The target is 23S rRNA (pseudouridine1915-N3)-methyltransferase from the DPANN group of archaea, possibly represented here by a single domain. Its binding site spans helical surfaces and nearby loops, mixing aromatic and aliphatic side chains with charged ones.

Target sequence: MKVRVFCVGRLKEEFYREACAEYVKRLNRVEVIELRDSTPEGEAEEILKRLKDDFLVVLDETGEEKTSEGFAQFIGGRSGGITFVIGGPDGTSDKLKKRANLMMSMSKMTFPHELARLVLLEQVYRAQMINQNRKYHR

Starting minibinder: DEEIEELEEEKDEFLAVFVEFLEDAGIDADELAEALQDGDASEAEIIELVEELAPDLDEDQRDLIRMYIKVYRMFQEKLERLREAA

The two are predicted to dock like this:
């Protein structure tokens, strides 16, 4: 099963780039795609052009929170691809949110977008470990 | 300075993420977090503490913990440089 992560903006800090790279090399069939900052509407157009048939998850503070087990079941239970979106400083457009199959929250707190990327990658990693070998997850 | 304050806040948010990672891995995070925030302990000393607290960690968990420690240290280094320039 393939996972894509669309991220608006580049990682400015080298330590975030290194941390995210550590997770990416441990992940199976995960692609991280950086989009240039533009308007939320322009970003949505670019994402939707590339979405294909993927299940669209938009990360948003108002979205559904999942436990590690619930997230692992979500990832492992899908036969098609999943696309996650981390919006830029101006958030995601209403058009993208309305198209989303799921609005998801990683925390009640709003993270800076670089930290949000790291957290999402960690959550995907944990889900893959749960699905491969439940002994890695307590 | 706003830049320093923002970076300090982000460092604290990152530490909270690391603490959650440690607790999910079954590691008591309080002693590690205190040692990291103190700033006097070397990276090697922090890693030794991890080995004492969780001798049964697998290699991937150990590598990820080393990454988190390194990132926290780089926050501290960046803050030190900003304070010296201010």
């Amino acid at each position: 099963m393939k996972v894509r992560v669309f991220c608006v903006g580049r990682l400015k800090e080298e330590f975030y780039r290194e941390a995210c790279a550590e997770y990416v090399k441990r992940l199976n069939r995960v692609e991280v795609i950086e989009l240039r900052d533009s308007t939320p509407e322009g970003e949505a157009e670019e994402i939707l052009k590339r979405l294909k048939d993927d299940f669209l998850v938009v990360l948003d503070e108002t979205g559904e929170e999942k436990t590690s087990e619930g997230f692992a079941q979500f990832i492992g239970g899908r036969s098609g691809g999943i696309t996650f979106v981390i919006g830029g400083p101006d958030g995601t457009s209403d058009k993208l949110k309305k198209r989303a199959n799921l609005m998801m929250s990683m925390s009640k707190m709003t993270f800076p977008h670089e930290l949000a990327r790291l957290v999402l990658l960690e959550q995907v990693y944990r889900a893959q470990m749960i699905n491969q070998n439940r002994k890695y997850h307590r | 300075d706003e830049e320093i304050e923002e970076l300090e806040e982000e460092k604290d948010e990152f530490l909270a993420v690391f603490v959650e990672f440690l607790e999910d891995a079954g590691i008591d995070a309080d002693e590690l977090a205190e040692a990291l925030q103190d700033g006097d302990a070397s990276e090697a000393e922090i890693i030794e503490l991890v080995e004492e607290l969780a001798p049964d960690l697998d290699e991937d968990q150990r590598d990820l913990i080393r990454m988190y420690i390194k990132v926290y240290r780089m926050f501290q280094e960046k803050l030190e440089r900003l304070r010296e320039a201010a």

The binder initially met the site with two helices. From helix 1, E10 hydrogen-bonded to target Y16, while F14, V17 and F21 lay against target L118, F111/V119 and E122, respectively. From helix 4, L64, M67 and Y68 gathered around target Y23, and V71, M74 and F75 around target F15.

Every structure and outcome here was computed rather than measured, with a model's interface score standing in for binding. Each variant was built from the running best and compared with it. Changes always refer to binder residues.

## Variant 1: L64V and F75Y

These two helix 4 changes ranked far worse than the starting design. Binder L64 had reached target Y23, R26 and Y125, and F75 had rested against target F15. Valine is shorter than leucine and less suited to a helix, while tyrosine adds a hydroxyl that needs a partner. Either could have mattered, but the model could not place this binder reliably.

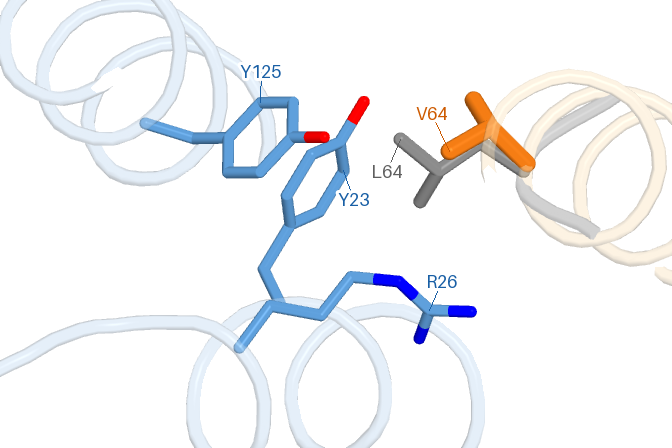
L64V overlaid on the earlier pose near target Y23, R26 and Y125, with the old side chain gray, the new one orange and target residues blue. Each close-up shows one of several predicted models, with close polar atoms joined by dashes; the discussion ignores those that don't recur across predictions.

## Variant 2: D24A and Q61D

This pair was predicted to be helpful and became the running best. In helix 1, alanine gave up the salt bridge from position 24 to target R126 but still touched that residue. In helix 4, D61 accepted a hydrogen bond from target Y125, where glutamine had made no steady contact. Binder F21 also reached Y125. Better engagement of that tyrosine may have outweighed the lost charge pair.

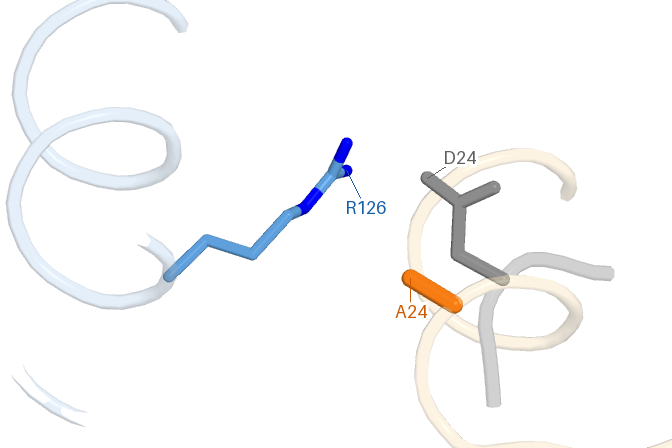
D24A beside target R126.

## Variant 3: E10D and E13H

By the score, E10D with E13H was far inferior. Binder E10 had hydrogen-bonded to target Y16 and leaned against Y16 and P112. Aspartate, one carbon shorter, lost the bond and only grazed the surface. Binder H13 kept contact with target M109 and added L115. The shorter reach at position 10 was a plausible culprit, although the histidine could not be cleared.

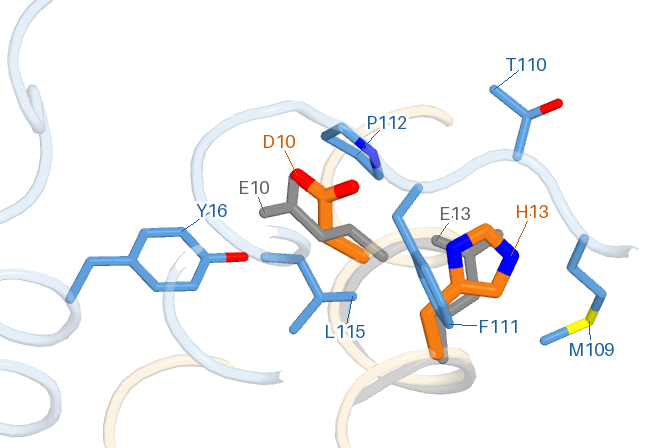
E13H and E10D near target Y16, M109, F111, P112 and L115.

## Variant 4: V17L and L64V

Together, V17L and L64V were expected to reduce affinity sharply. Binder V17 had fitted among target F111, L115 and V119, but the larger leucine met only V119. At position 64, valine retained target Y125 and lost E22, Y23 and R26. The whole binder shifted, suggesting that moving a carbon's worth of bulk from one helix to the other spoiled the fit.

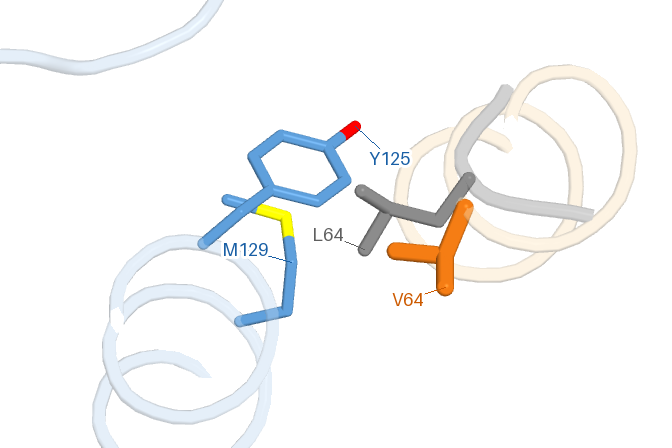
L64V near target Y125 and M129, with the old binder overlaid on the new pose.

## Variant 5: D60E and V71E

The ranking fell steeply with D60E and V71E, both in helix 4. Binder D60 had formed a salt bridge with target R26, and V71 had touched target F15. No trustworthy pose emerged to show what replaced these contacts. On chemical grounds V71E was the likelier problem, since a carboxylate is costly to bury against a phenyl ring.

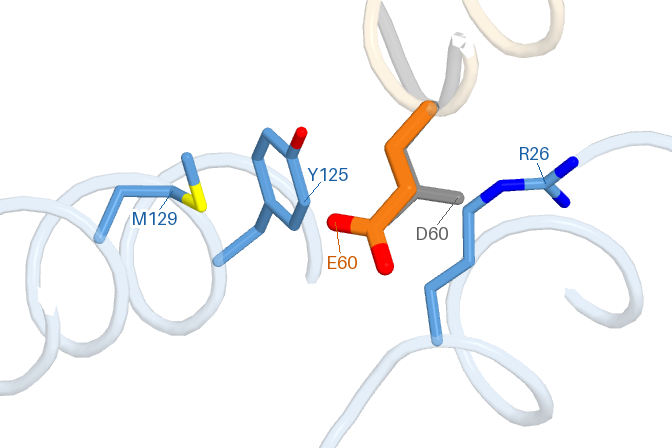
D60E overlaid on the earlier pose near target R26, Y125 and M129.

## Variant 6: F21Y and M67F

Combining F21Y with M67F was predicted to be very harmful. Binder F21 had lain against target E122 and Y125, while the flexible M67 followed the surface of target A19, E22 and Y23. A rigid ring at 67 or an extra hydroxyl at 21 might have crowded the interface, but the placement was too uncertain to tell.

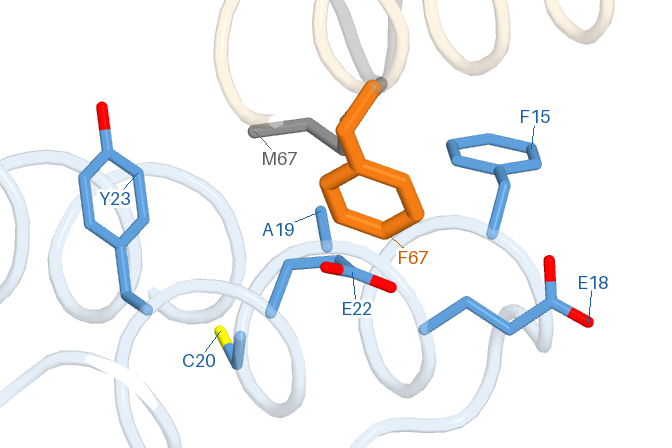
M67F overlaid on the earlier pose near target F15, A19, E22 and Y23.

## Variant 7: E13M and M74Q

E13M with M74Q ranked better and was carried forward. Binder M13 kept the glutamate's contact with target M109 and added F111, a sensible match between a flexible nonpolar chain and a greasy loop. In helix 4, Q74 touched target F15 as methionine had. Binder F75 gained target Y16, while F21 lost Y125. The methionine offered the more obvious explanation, though it was not tested alone.

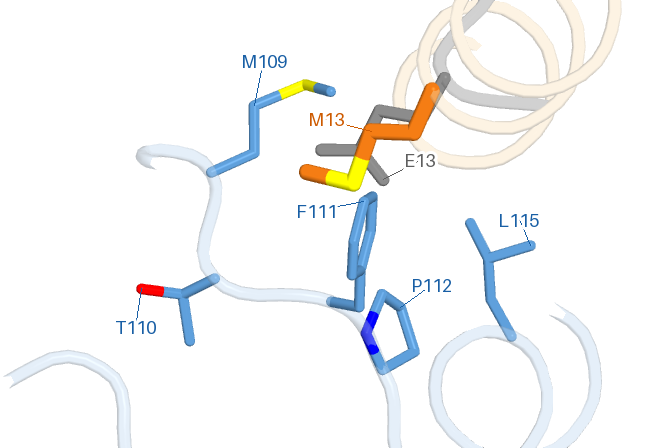
E13M beside target M109, F111, P112 and L115.

## Variant 8: F14V and V17A

Shrinking two helix 1 residues, through F14V and V17A, ranked far worse. Binder V14 touched target L115 instead of the L118 that phenylalanine had reached. Binder A17 lost target F111 and scarcely met V119. The smaller side chains probably left this hydrophobic patch underfilled.

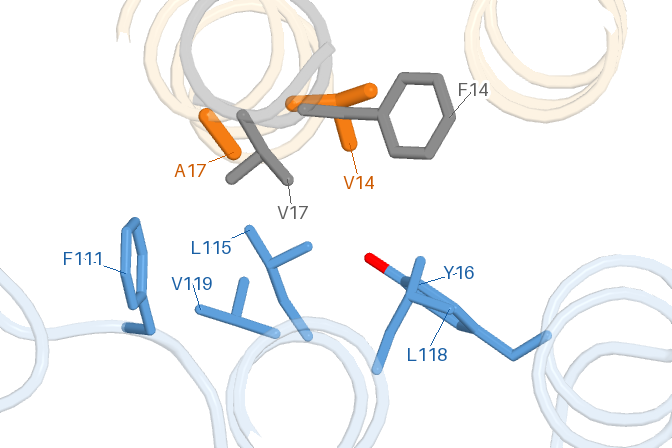
V17A and F14V near target F111, L115, L118 and V119.

## Variant 9: M13L and D61E

M13L and D61E were predicted to be harmless but brought no gain, so the running best stood. Binder L13 held target M109 and let go of F111. The longer E61 exchanged the hydrogen bond to target Y125 for contact with Y136 and a salt bridge to R138. These gains and losses may have roughly cancelled.

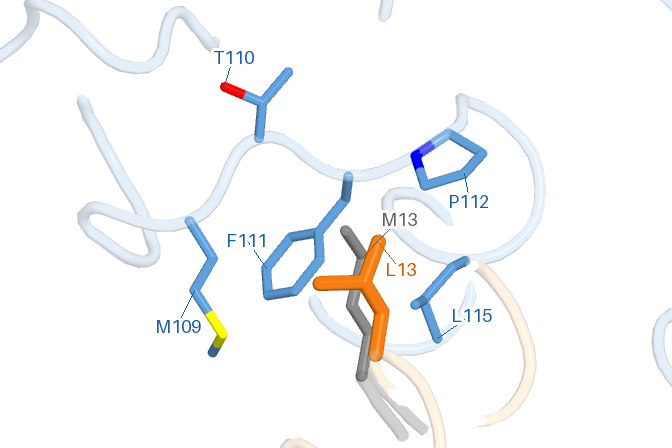
M13L beside target M109, F111, P112 and L115.

## Variant 10: M13R and F14I

The variant carrying M13R and F14I was far inferior by the score. Binder R13 kept target M109 and F111, added L115 and hydrogen-bonded to the T110 backbone. However, I14 traded target L118 for L115, and binder V17 lost both F111 and V119. New contacts at the edges apparently could not compensate for loosening the hydrophobic center.

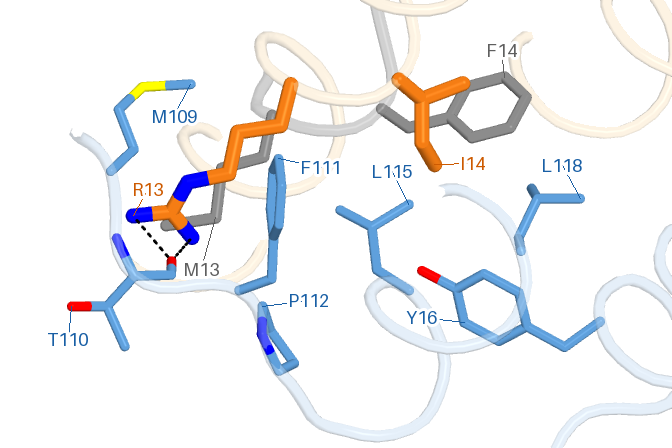
M13R and F14I near target M109, T110, F111, L115 and L118.

## Variant 11: E10R and D61S

A large drop in affinity was predicted for E10R with D61S. Binder E10 had sat near the like-charged target E114, and arginine turned that repulsion into a salt bridge. It also lost target Y16, hydrogen bond included, while binder S61 no longer bonded to target Y125. The two tyrosine bonds together seemed to be worth more than the new charge pair.

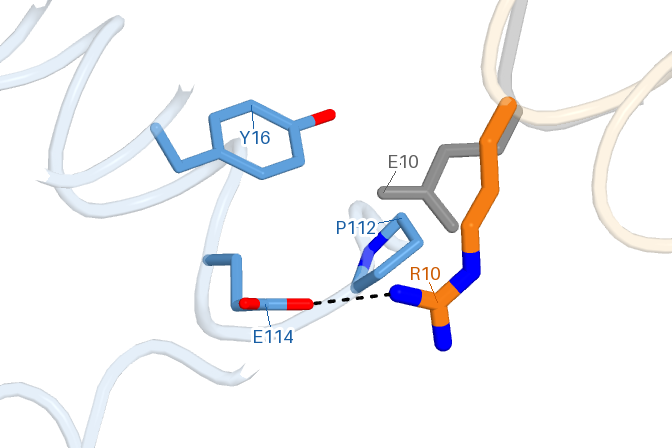
E10R near target Y16, P112 and E114.

## Variant 12: L64H and K78L

With L64H and K78L in helix 4, the design ranked much worse. Binder H64 hydrogen-bonded to target E122 and touched Y125 and R126, abandoning Y23 and R26. Binder L78 touched target F15 but could not preserve lysine's salt bridge to target E13. The pose moved and binder V17 lost target V119, so the new contacts probably came at the expense of the overall fit.

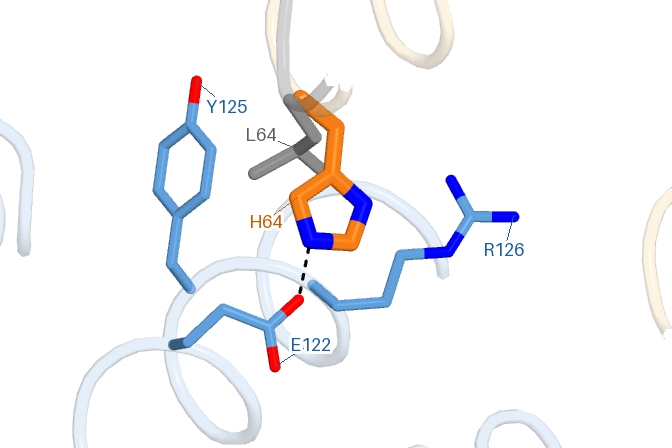
L64H near target E122, Y125 and R126, with the old binder overlaid on the new pose.

## Variant 13: M13L and Y68W

Pairing M13L with Y68W left the ranking about level, and neither was kept. This time binder L13 touched both target M109 and F111. In helix 4, W68 preserved the hydrogen bond and contact with target Y23 and extended to L118 and E122. Binder D60 and D63 lost their salt bridges to target R26, though D60 gained a backbone hydrogen bond there. The larger ring fitted, with no evident net benefit.

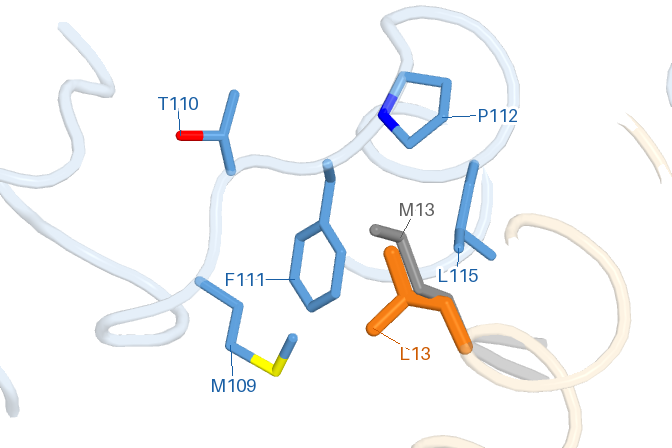
M13L near target M109, T110, F111 and L115.

## Variant 14: E10N and Y68W

E10N alongside Y68W was also predicted to be harmless, leaving the running best in place. Tryptophan made the same contacts as before. Binder N10 lost target P112 and shed the repulsion with E114, but kept the hydrogen bond to Y16. Since aspartate and arginine had both lost that bond in poorly ranked variants, it appeared to matter more than the charge at position 10.

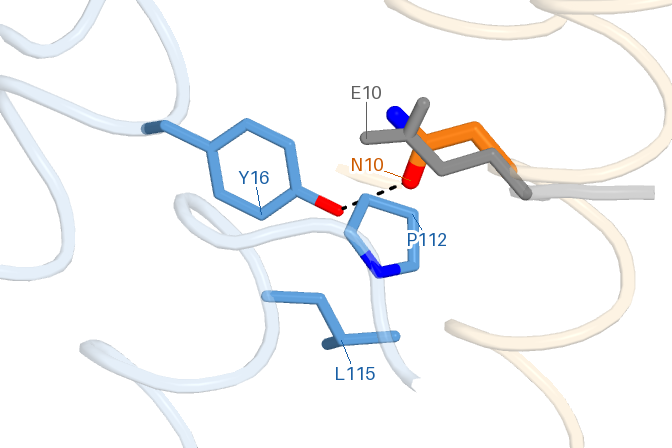
E10N near target Y16, P112 and L115.

## Variant 15: F14V and F21L

Replacing two helix 1 rings through F14V and F21L ranked worse. Binder V14 again met target L115 instead of L118, and L21 only brushed target E122 and R126. Every replacement of F14 had now lost L118 and accompanied a decline, which suggested that the ring's reach was useful.

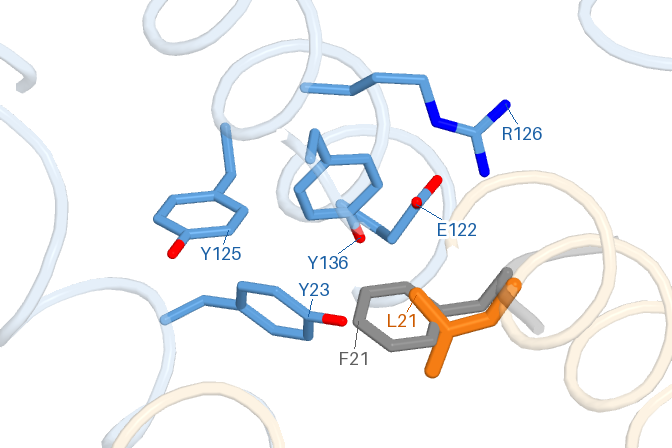
F21L near target Y23, E122, Y125 and R126.

## Variant 16: F21I and L32I

F21I and L32I were expected to enhance affinity, and the pair became the running best. Unlike leucine, isoleucine at 21 maintained the contact with target E122. Position 32, in helix 2, had no steady target contact before or after. Binder E20 gained a salt bridge to target R126, while D60 and D63 lost theirs to R26, with D60 forming a backbone hydrogen bond instead. These exchanges did not clearly explain the gain.

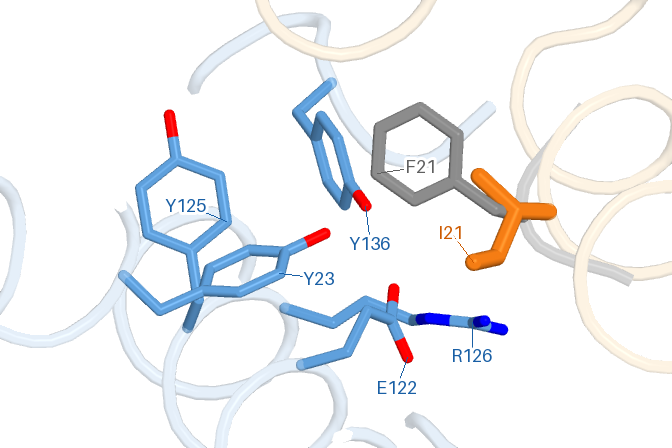
F21I near target Y23, E122, Y125 and R126.

## Variant 17: D58S and L64T

By the score, D58S with L64T was inferior. Binder position 58, in a loop, made no steady target contact with either side chain. Binder T64 hydrogen-bonded to target R26 but surrendered leucine's nonpolar contacts with Y23, R26, Y125 and Y136. The salt bridge from binder E20 also disappeared. As with valine and histidine, a poorer fit among the target's tyrosines was a likely cost.

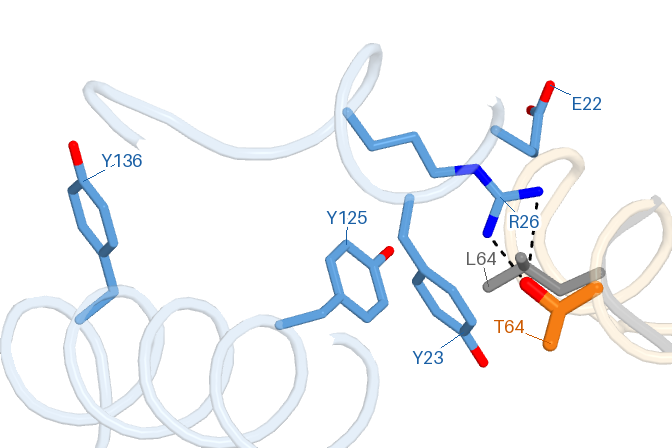
L64T near target Y23, R26, Y125 and Y136.

## Variant 18: M13F and F75E

The prediction for M13F and F75E was strongly harmful. Binder F13 touched target F111 and L115, but neighboring V17 lost F111 and V119, perhaps displaced by the bulky ring. Binder E75 hydrogen-bonded to target Y16 and still touched F15, yet put a charge where phenylalanine had met both aromatic rings. Either change could have driven the decline.

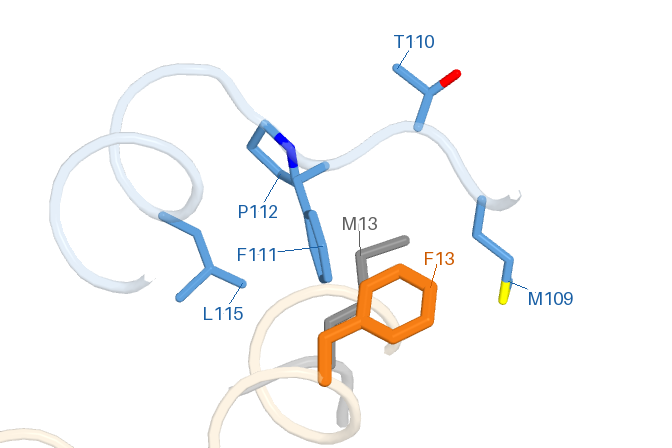
M13F beside target M109, F111, P112 and L115.

## Variant 19: D63F and A86Q

D63F with A86Q ranked far worse. In helix 4, F63 lay against target E22, Y23 and R26, where aspartate had hardly reached R26. The terminal position 86 made no steady target contact in either form. Across the interface, binder E20, I21 and A24 lost their links to target R126, E122 and R138, respectively. The added ring may have pried that end of helix 1 away.

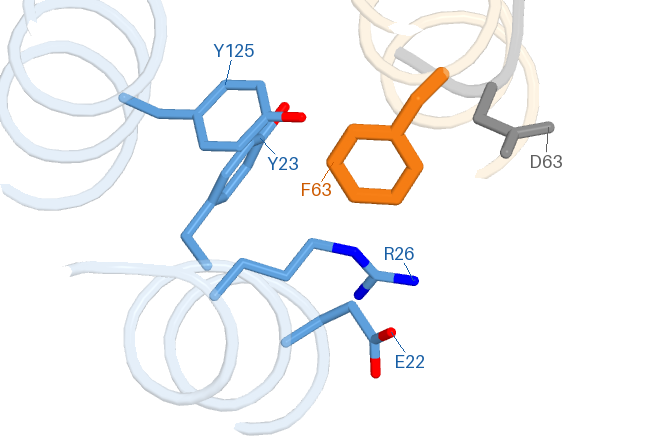
D63F near target E22, Y23, R26 and Y125, with the old binder overlaid on the new pose.

## The overall best

Variant 16 was the overall best, combining E13M, F21I, D24A, L32I, Q61D and M74Q. It ranked far better than the start, and its interface was modelled with confidence.

Final sequence: DEEIEELEEEKDMFLAVFVEILEAAGIDADEIAEALQDGDASEAEIIELVEELAPDLDEDDRDLIRMYIKVYRQFQEKLERLREAA

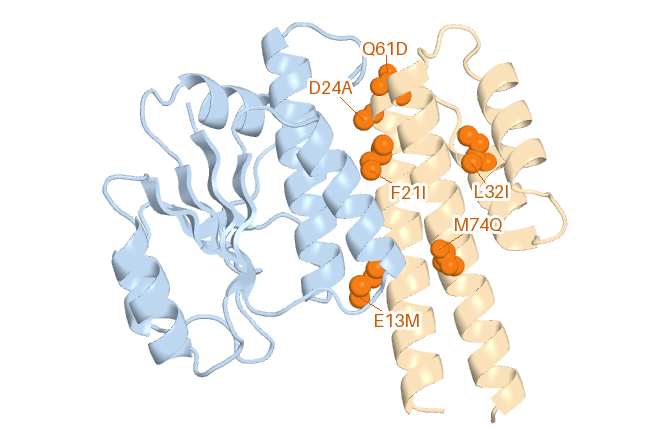
The final complex, with the target pale blue, the binder pale orange and side chains that differ from the start shown as orange spheres.

## What this target wants

The predictions favor two closely fitted, largely nonpolar helical faces, although paired changes leave individual contributions uncertain. On binder helix 1, they favor methionine or leucine at 13 beside target F111, phenylalanine at 14 to reach L118, valine at 17 against F111 and V119, and isoleucine at 21 against E122. Position 10 appears to need a hydrogen bond to target Y16, which glutamate and asparagine both supplied.

On binder helix 4, they favor leucine at 64 among target Y23, R26, Y125 and Y136, methionine at 67, and tyrosine or tryptophan at 68 to bond with Y23. Binder V71 and F75 provide nonpolar cover for target F15, while position 74 tolerates glutamine. At the rim, the preferred design pairs binder E20, K70 and K78 with target R126, E18 and E13, respectively, and keeps a small residue at 24 and an acidic one at 61.

The predictions argue against shrinking positions 14 or 64, resizing 17, placing acids at 71 or 75, and adding rings at 13, 63 or 67. Extra salt bridges and hydrogen bonds did not rescue variants that disturbed the central fit.